Shaping an antibody interface against a DUF4288 protein

A surface that mixes charged, polar and hydrophobic groups poses a difficult chemical problem: a binder has to cover the greasy patches while offering new partners to any polar groups it takes away from water. The site considered here is such a surface, formed from strands, loops and part of a helix on a DUF4288 domain-containing protein from Flavobacteriales.

Target sequence: MTTDLKNNIMKKYFGIVLLRTKNETTNNCSFEETYLSIKSQNIDEARTVLEEYGKSCETTYKNQNEDVIVVNFEKIIDVNEFLREETQEKYQELYSRNFQDIESYSKFEKLYSQ

Starting antibody Fv: VH: DVQLQESGPGLVKPSQSLSLTCSVTGYSITRYGNWNWIRQFPGNKLEWMGYIAYKGNTYYNPSLKNRVSITRDTSKNQFFLKLNSVTAEDTARYYCTRQGLRITYWGQGTLVTVSA VL: DIVMTQSQKFMSTSVGDRVSITCKASQNVENMLAWYQQKPGQSPKLLIYSASNRATGVPDRFTGSGSGTDFTLTINNMKSEDLADYFCQQKWLGQYTFGAGTKLELK

Backbone model:
Amino acid sequence: MTTDLKNNIMKKYFGIVLLRTKNETTNNCSFEETYLSIKSQNIDEARTVLEEYGKSCETTYKNQNEDVIVVNFEKIIDVNEFLREETQEKYQELYSRNFQDIESYSKFEKLYSQ
Amino acid sequence: DVQLQESGPGLVKPSQSLSLTCSVTGYSITRYGNWNWIRQFPGNKLEWMGYIAYKGNTYYNPSLKNRVSITRDTSKNQFFLKLNSVTAEDTARYYCTRQGLRITYWGQGTLVTVSA
Amino acid sequence: DIVMTQSQKFMSTSVGDRVSITCKASQNVENMLAWYQQKPGQSPKLLIYSASNRATGVPDRFTGSGSGTDFTLTINNMKSEDLADYFCQQKWLGQYTFGAGTKLELK
């Protein structure tokens, strides 16, 4: 078997990127997590694809008030293989995170700690 | 892979309107970025004509403001250039492009000649 | 309106030379300056973004420097495949204004 045949097997990965939007005129900032399904041969390729996506989102433009807007790629939040293959059931588990205690979760998710 | 392809008439008569289509594959024009028309004149000078941003807002080169409009059809993932009242000085190679900060994508460009 | 000026239309050079191409903005564009390379029959290719960062796949002999109004693209150890037109472009003010270009030729 050639390496090419083994490398044609595609898996599904779940990826999360963080993007920052800054209004350079008002100095207001906002952040957005974008969740993606990625098809790739392995997790390292999936991470590369996810990074290229984040970089491709970077842009500048003027909004309707003619404020200068800058969108930047901050970082990859997570990438993992899909938990389950697609099923015909009513719901499908795509992604999950595990935290060993509530304090670790609270550091991660501020809404819970408030 | 993101690909952009220009289409439209290669010959336009003076005083008429030039209309071009950019067909985009591999990326939704409603996701982050802006979608531009840039033209290159004989002699290789580049001129930015305007863009339609992913949120649908437009911004045009002031030197072309009254003649240019850029629109889109998100269901077909296409965006369009209309340039009114053309003259021979509008003869150029027209590119559609996605202009990011560190990643850009260009079509191969289409030659438009304005001649009687 | 912002004007981007490349004062040299043509530059004659030899393989192995160090070449510097300049671009001047009529007003402050921060570091939002890009450099493009264009070879005959091709669309422009991004070389440098944000004044000094190389785009993916660009050899390290290409360096960008400057900020504000004065910018330089430097090619160290010039190679025959570097013969091309070079354009600066500002992306700061919502107008993506280009310089007129500099054509690099062999002596």

Nothing here is measured; the structures and the effects on binding are all computed predictions. Antibody residues carry the prefix H: for the heavy chain or L: for the light chain, and residues without a prefix belong to the target. Numbering runs sequentially along each chain. Each design is built from and compared with the parent, meaning the best design so far. The first parent is the starting Fv, which has no reliably predicted position on the target.

Design 1. In silico, the H:N34Y variant's affinity declines relative to the parent. The mutation replaces a small amide in CDR-H1 with a large aromatic ring. Neither version settles convincingly on the target, so contacts cannot explain the decline. H:Asn34 stays.

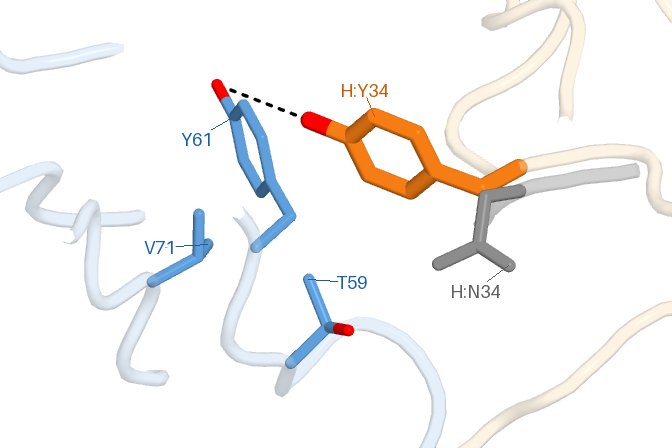
H:N34Y near Thr59, Tyr61 and Val71, with the parent laid onto the variant's pose, the old side chain in gray, the new one in orange and target residues in blue. These views use one predicted model apiece and draw its polar contacts as dashes; only those that persist from model to model count as bonds in the text.

Design 2. For L:L93R, the predicted change in binding is an increase. The antibody now takes a defined position, with L:Arg93 of CDR-L3 resting against Val68. Arginine can pack with its hydrocarbon stem while its tip stays in water, which may suit this spot better than a wholly nonpolar leucine. This design becomes the parent.

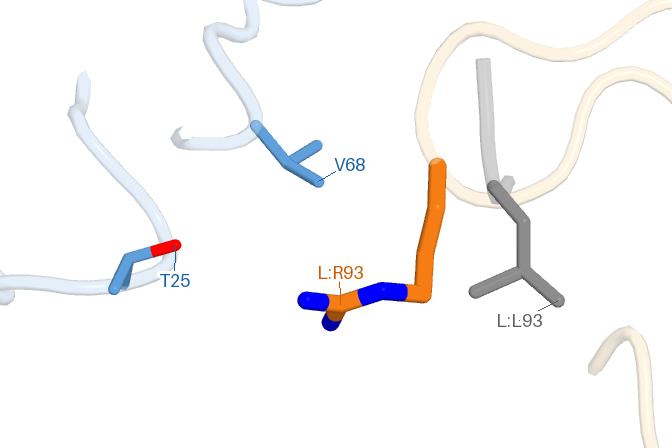
L:L93R with target residues Thr25 and Val68.

Design 3. L:G94N is assessed for its effect on binding, and the prediction is unfavorable. In the parent, H-bond-free L:Gly94 only grazes Thr60 and Tyr61; with asparagine, the placement of the whole antibody becomes uncertain. CDR-L3 may need glycine's small size or backbone freedom here, and the mutation is dropped.

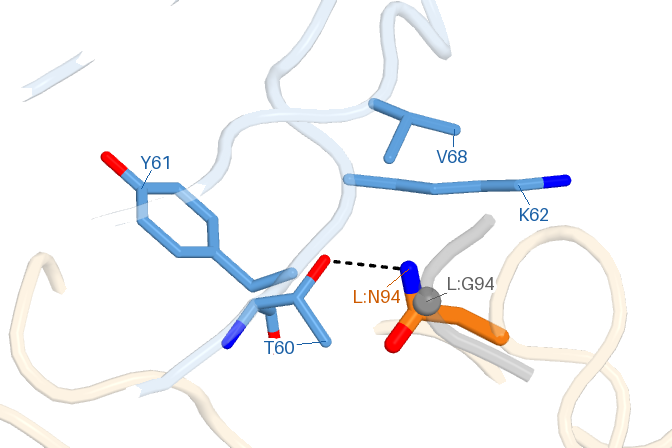
L:G94N with Thr60, Tyr61, Lys62 and Val68.

Design 4. The complex bearing H:Y51G is predicted to be far looser than the parent's. H:Tyr51 in CDR-H2 does two jobs, lying against Tyr61 and hydrogen bonding to the backbone of Lys62. Glycine removes both ring and hydroxyl, and no dependable binding arrangement remains. The tyrosine appears to be an anchor and is kept.

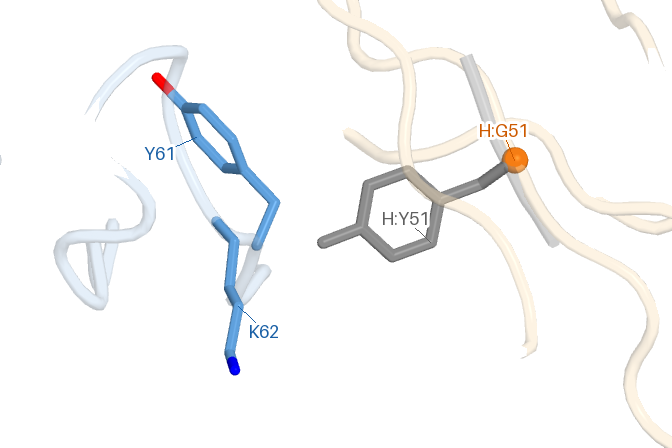
H:Y51G laid onto the parent's pose, beside Tyr61 and Lys62.

Design 5. Incorporating H:N34L/L:Q95E is expected to boost affinity. H:Asn34 hydrogen bonds to Thr59 and the backbone of Thr60, and leucine trades those bonds for nonpolar contact with Tyr61. In CDR-L3, L:Gln95 has no lasting partner, whereas glutamate forms a salt bridge with Lys62. Either change could supply the gain, and both are carried forward.

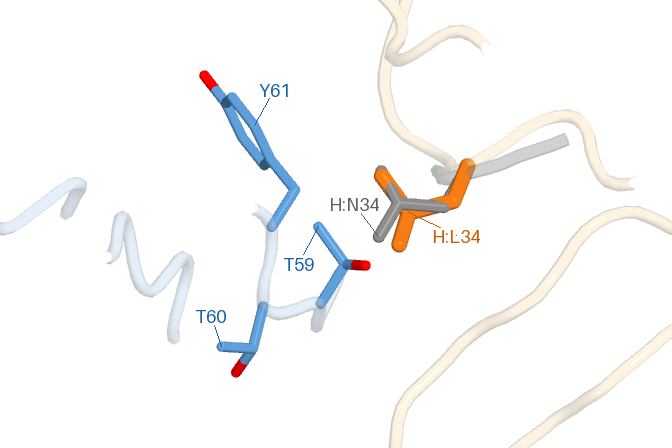
H:N34L with Thr59, Thr60 and Tyr61.

Design 6. The computed affinity of H:Y32F/L:G94S falls far below the parent's. H:Tyr32 in CDR-H1 nestles among Leu19, Glu32, Cys57 and Val71 and hydrogen bonds to Glu32. In the variant the antibody sits differently, with phenylalanine against Glu52 and Tyr53, while L:Ser94 loses glycine's faint contact with Thr60 and Tyr61. The missing hydroxyl may have held the ring in place, but the serine could also be responsible. Neither mutation is kept.

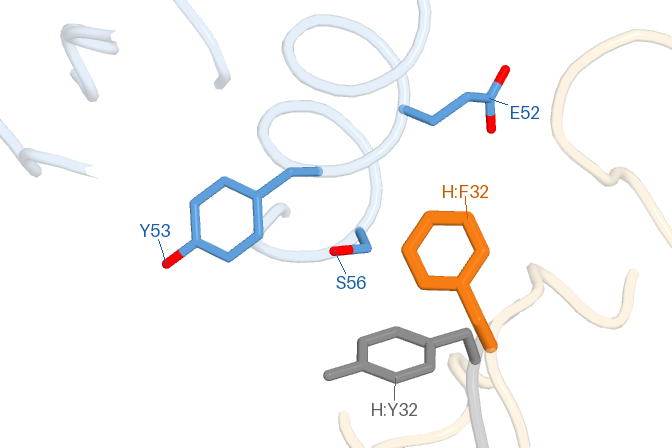
H:Y32F near Glu52, Tyr53 and Ser56, with the parent laid onto the variant's pose.

Design 7. For H:N57W, the modelled change in binding is a large decrease. H:Asn57 in CDR-H2 lies against Tyr61, and with tryptophan there the antibody can no longer be placed reliably. A larger ring offers more surface only if it fits, and this one probably crowds the residues around Tyr61. The parent stands.

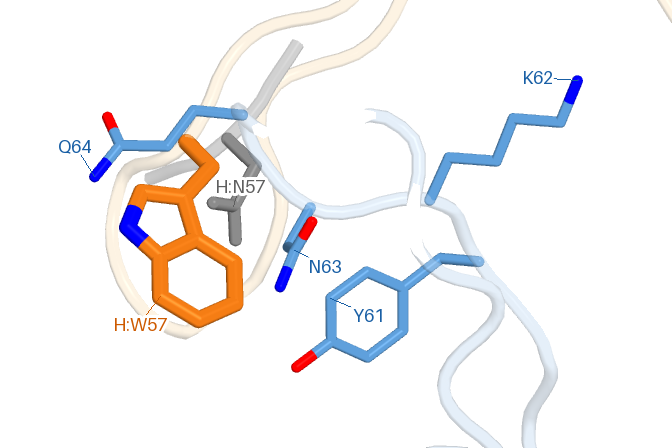
H:N57W with Tyr61, Lys62, Asn63 and Gln64.

Design 8. When H:Y32F/H:R98L is evaluated, the predicted effect on binding is strongly unfavorable. The antibody shifts again, and phenylalanine leaves the patch around Glu32 for Glu52 and Tyr53. In CDR-H3, H:Arg98 touches Ser56 and hydrogen bonds to its backbone, while leucine finds no stable contact. The repeated shift casts suspicion on H:Y32F, although it has not been tested alone. The pair is discarded.

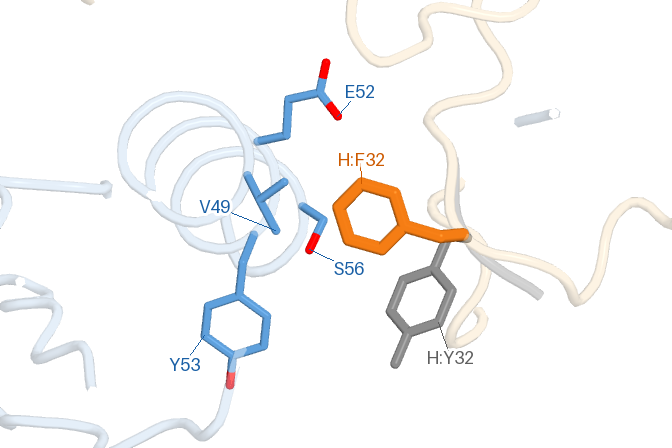
H:Y32F near Val49, Glu52, Tyr53 and Ser56, with the parent laid onto the variant's pose.

Design 9. With H:Y32H/H:N57D, the complex is predicted to be tighter than the parent's. Histidine covers less of the patch than tyrosine but still meets Leu19 and Cys57 and, unlike phenylalanine, preserves the hydrogen bond to Glu32. This suggests that the polar group matters more than ring size. H:Asp57, about as large as asparagine, keeps Tyr61 and adds Asn63. Elsewhere, H:Tyr59 reaches Glu66, H:Arg98 loses its bond to Ser56, and H:Ile103 leaves Lys55. The two contributions cannot be separated, and both mutations enter the parent.

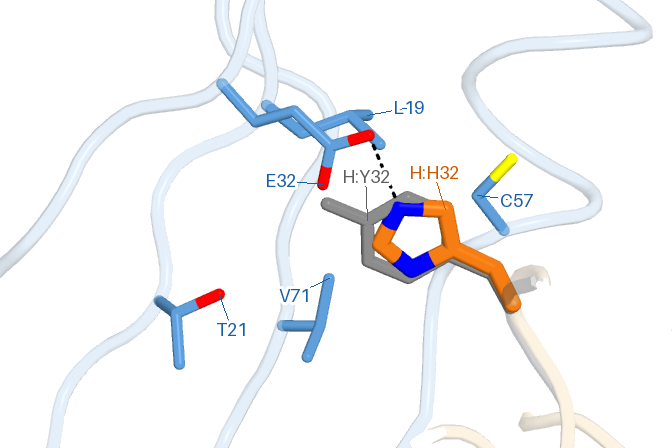
H:Y32H with Leu19, Thr21, Glu32, Cys57 and Val71.

Design 10. Introducing H:G100T is expected to raise affinity. Glycine in CDR-H3 merely brushes Glu58 and Thr59, whereas threonine sits against Ser56 and hydrogen bonds to its backbone. H:Leu34 also gains contact with Thr59, L:Met32 meets Thr60, and the backbone of L:Lys91 bonds to Thr60. These gains apparently outweigh the loss of the H:Asp57 contact with Tyr61 and of a salt bridge between H:Arg102 and Glu58. The mutation is adopted.

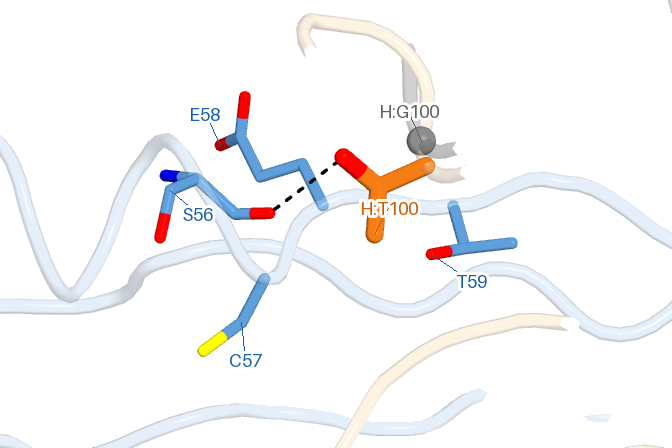
H:G100T with Ser56, Cys57, Glu58 and Thr59.

Design 11. In silico, the H:L34F/H:Y51L variant loses affinity relative to the parent. Phenylalanine meets the same Thr59 and Tyr61 as H:Leu34. H:Leu51 still touches Tyr61 but lacks tyrosine's bond to the Lys62 backbone, and the backbones of L:Lys91 and L:Arg93 release Thr60. New hydrogen bonds join H:Tyr54 to Thr21, the H:Thr58 backbone to Gln64 and H:Tyr59 to Glu66, yet they seem not to compensate. Either mutation could be at fault, and neither is retained.

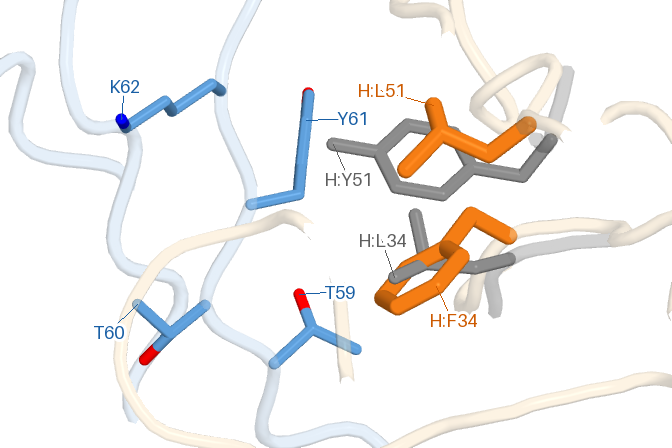
H:L34F/H:Y51L with Thr59, Thr60, Tyr61 and Lys62.

Design 12. For H:R102S, predicted binding is essentially unchanged. H:Arg102 in CDR-H3 lies against Lys55, bringing two positive charges together. Serine removes that repulsion but only skims Lys55 and Ser56, while the H:Thr58 backbone gains a bond to Gln64. Charge relief and lost packing may cancel, or both may be minor. The parent is retained.

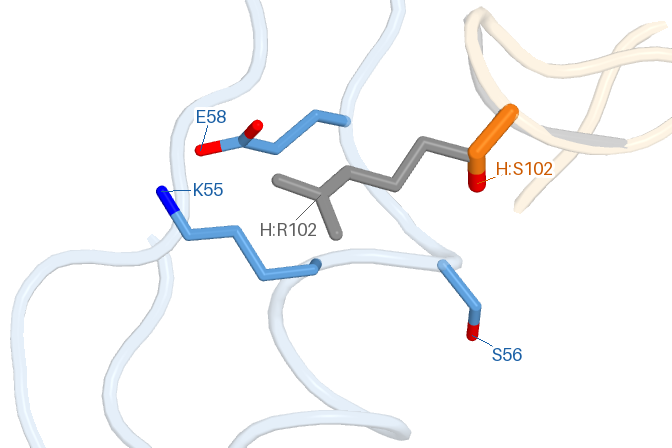
H:R102S with Lys55, Ser56 and Glu58.

Design 13. H:R102T is assessed for binding, and the prediction is neutral. Threonine replaces arginine's like-charge contact with a hydrogen bond to the Lys55 backbone, but neighboring H:Ile103 loses touch with Ser56. A local improvement in chemistry need not improve the whole interface. Arginine stays.

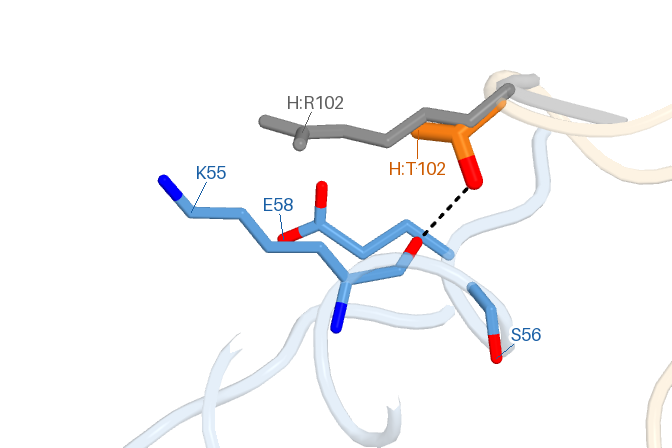
H:R102T with Lys55, Ser56 and Glu58.

Design 14. The complex bearing L:R93H is predicted to be about as tight as the parent's. Histidine keeps the contact with Val68, although this position's backbone bond to Thr60 disappears, as does the salt bridge from L:Glu95 to Lys62. A polar side chain that reaches Val68 may be enough, without a full positive charge, and the salt bridge looks dispensable in this setting. The mutation is not adopted.

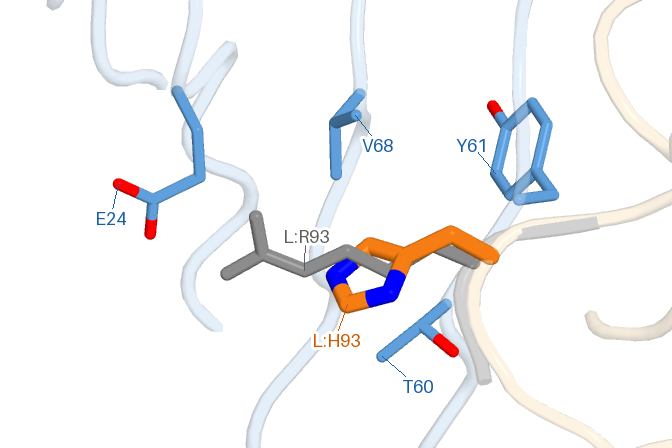
L:R93H with Glu24, Thr60, Tyr61 and Val68.

Design 15. Incorporating H:L101N is expected to leave affinity about the same. Both residues lie against Glu58 and Thr59 from CDR-H3 and form a backbone-to-backbone hydrogen bond with Glu58, which requires no particular side chain. Asparagine adds a bond to the Thr60 backbone, and L:Arg93 gains packing against Thr60. In return, Thr60 loses L:Met32 and its bonds to the L:Lys91 and L:Arg93 backbones. The exchange appears even, and leucine remains.

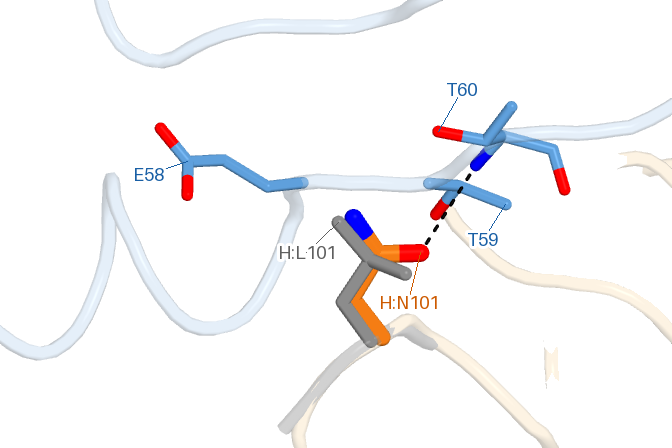
H:L101N with Glu58, Thr59 and Thr60.

Design 16. The computed affinity of H:Y27F/H:R102Q is on par with the parent's. H:Tyr27 in CDR-H1 scarcely reaches Tyr53, and phenylalanine makes no persistent contact, so there is probably little to lose. H:Gln102 keeps arginine's contact with Lys55 without the charge, which again suggests that the repulsion costs little. The parent is unchanged.

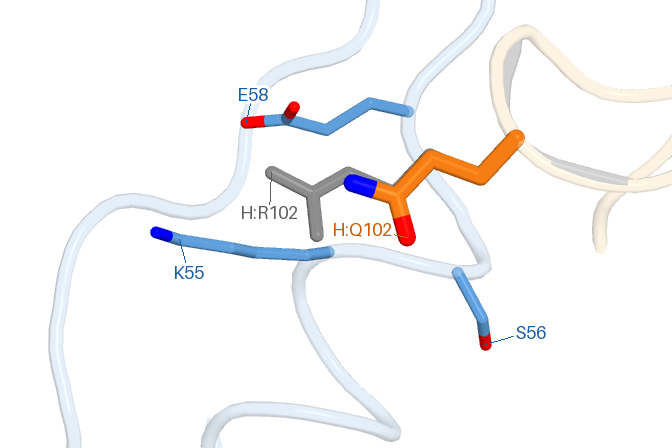
H:R102Q with Lys55, Ser56 and Glu58.

The best design overall is design 10, which carries H:Y32H/H:N34L/H:N57D/H:G100T/L:L93R/L:Q95E. It is predicted to bind far better than the starting Fv, and its interface is modelled with confidence.

Final sequence: VH: DVQLQESGPGLVKPSQSLSLTCSVTGYSITRHGLWNWIRQFPGNKLEWMGYIAYKGDTYYNPSLKNRVSITRDTSKNQFFLKLNSVTAEDTARYYCTRQTLRITYWGQGTLVTVSA VL: DIVMTQSQKFMSTSVGDRVSITCKASQNVENMLAWYQQKPGQSPKLLIYSASNRATGVPDRFTGSGSGTDFTLTINNMKSEDLADYFCQQKWRGEYTFGAGTKLELK

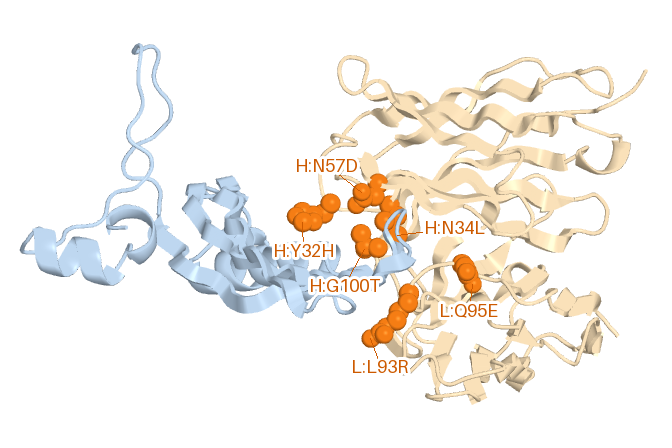
The whole final complex, with the target in pale blue, the antibody in pale orange and the side chains that differ from the start as orange spheres.

The predictions favor a binder that follows the target from Ser56 to Asn63, packing around Tyr61 and hydrogen bonding to the exposed backbone. H:Leu34, H:Tyr51 and H:Ala53 surround Tyr61, with H:Tyr51 also securing the Lys62 backbone. A small hydroxyl side chain at H:100 engages Ser56, the H:101 backbone pairs with Glu58, and L:Met32, L:Lys91, L:Arg93 and L:Tyr96 gather around Thr60.

Around this core, the predictions favor a ring at H:32 that can hydrogen bond to Glu32, next to the salt bridge that H:Arg31 makes with the same residue. They also favor a compact polar residue at H:57 and a polar side chain that reaches Val68 at L:93. Glutamate at L:95 complements Lys62, though its separate value is unproven. H:102 tolerates several polar side chains, and H:101 accepts leucine or asparagine.

The changes to avoid, on these predictions, are stripping the side chain from H:Tyr51, putting tryptophan at H:57 and enlarging L:Gly94. With less certainty, the same goes for aromatic rings at H:34 and for a ring at H:32 that offers Glu32 no hydrogen bond.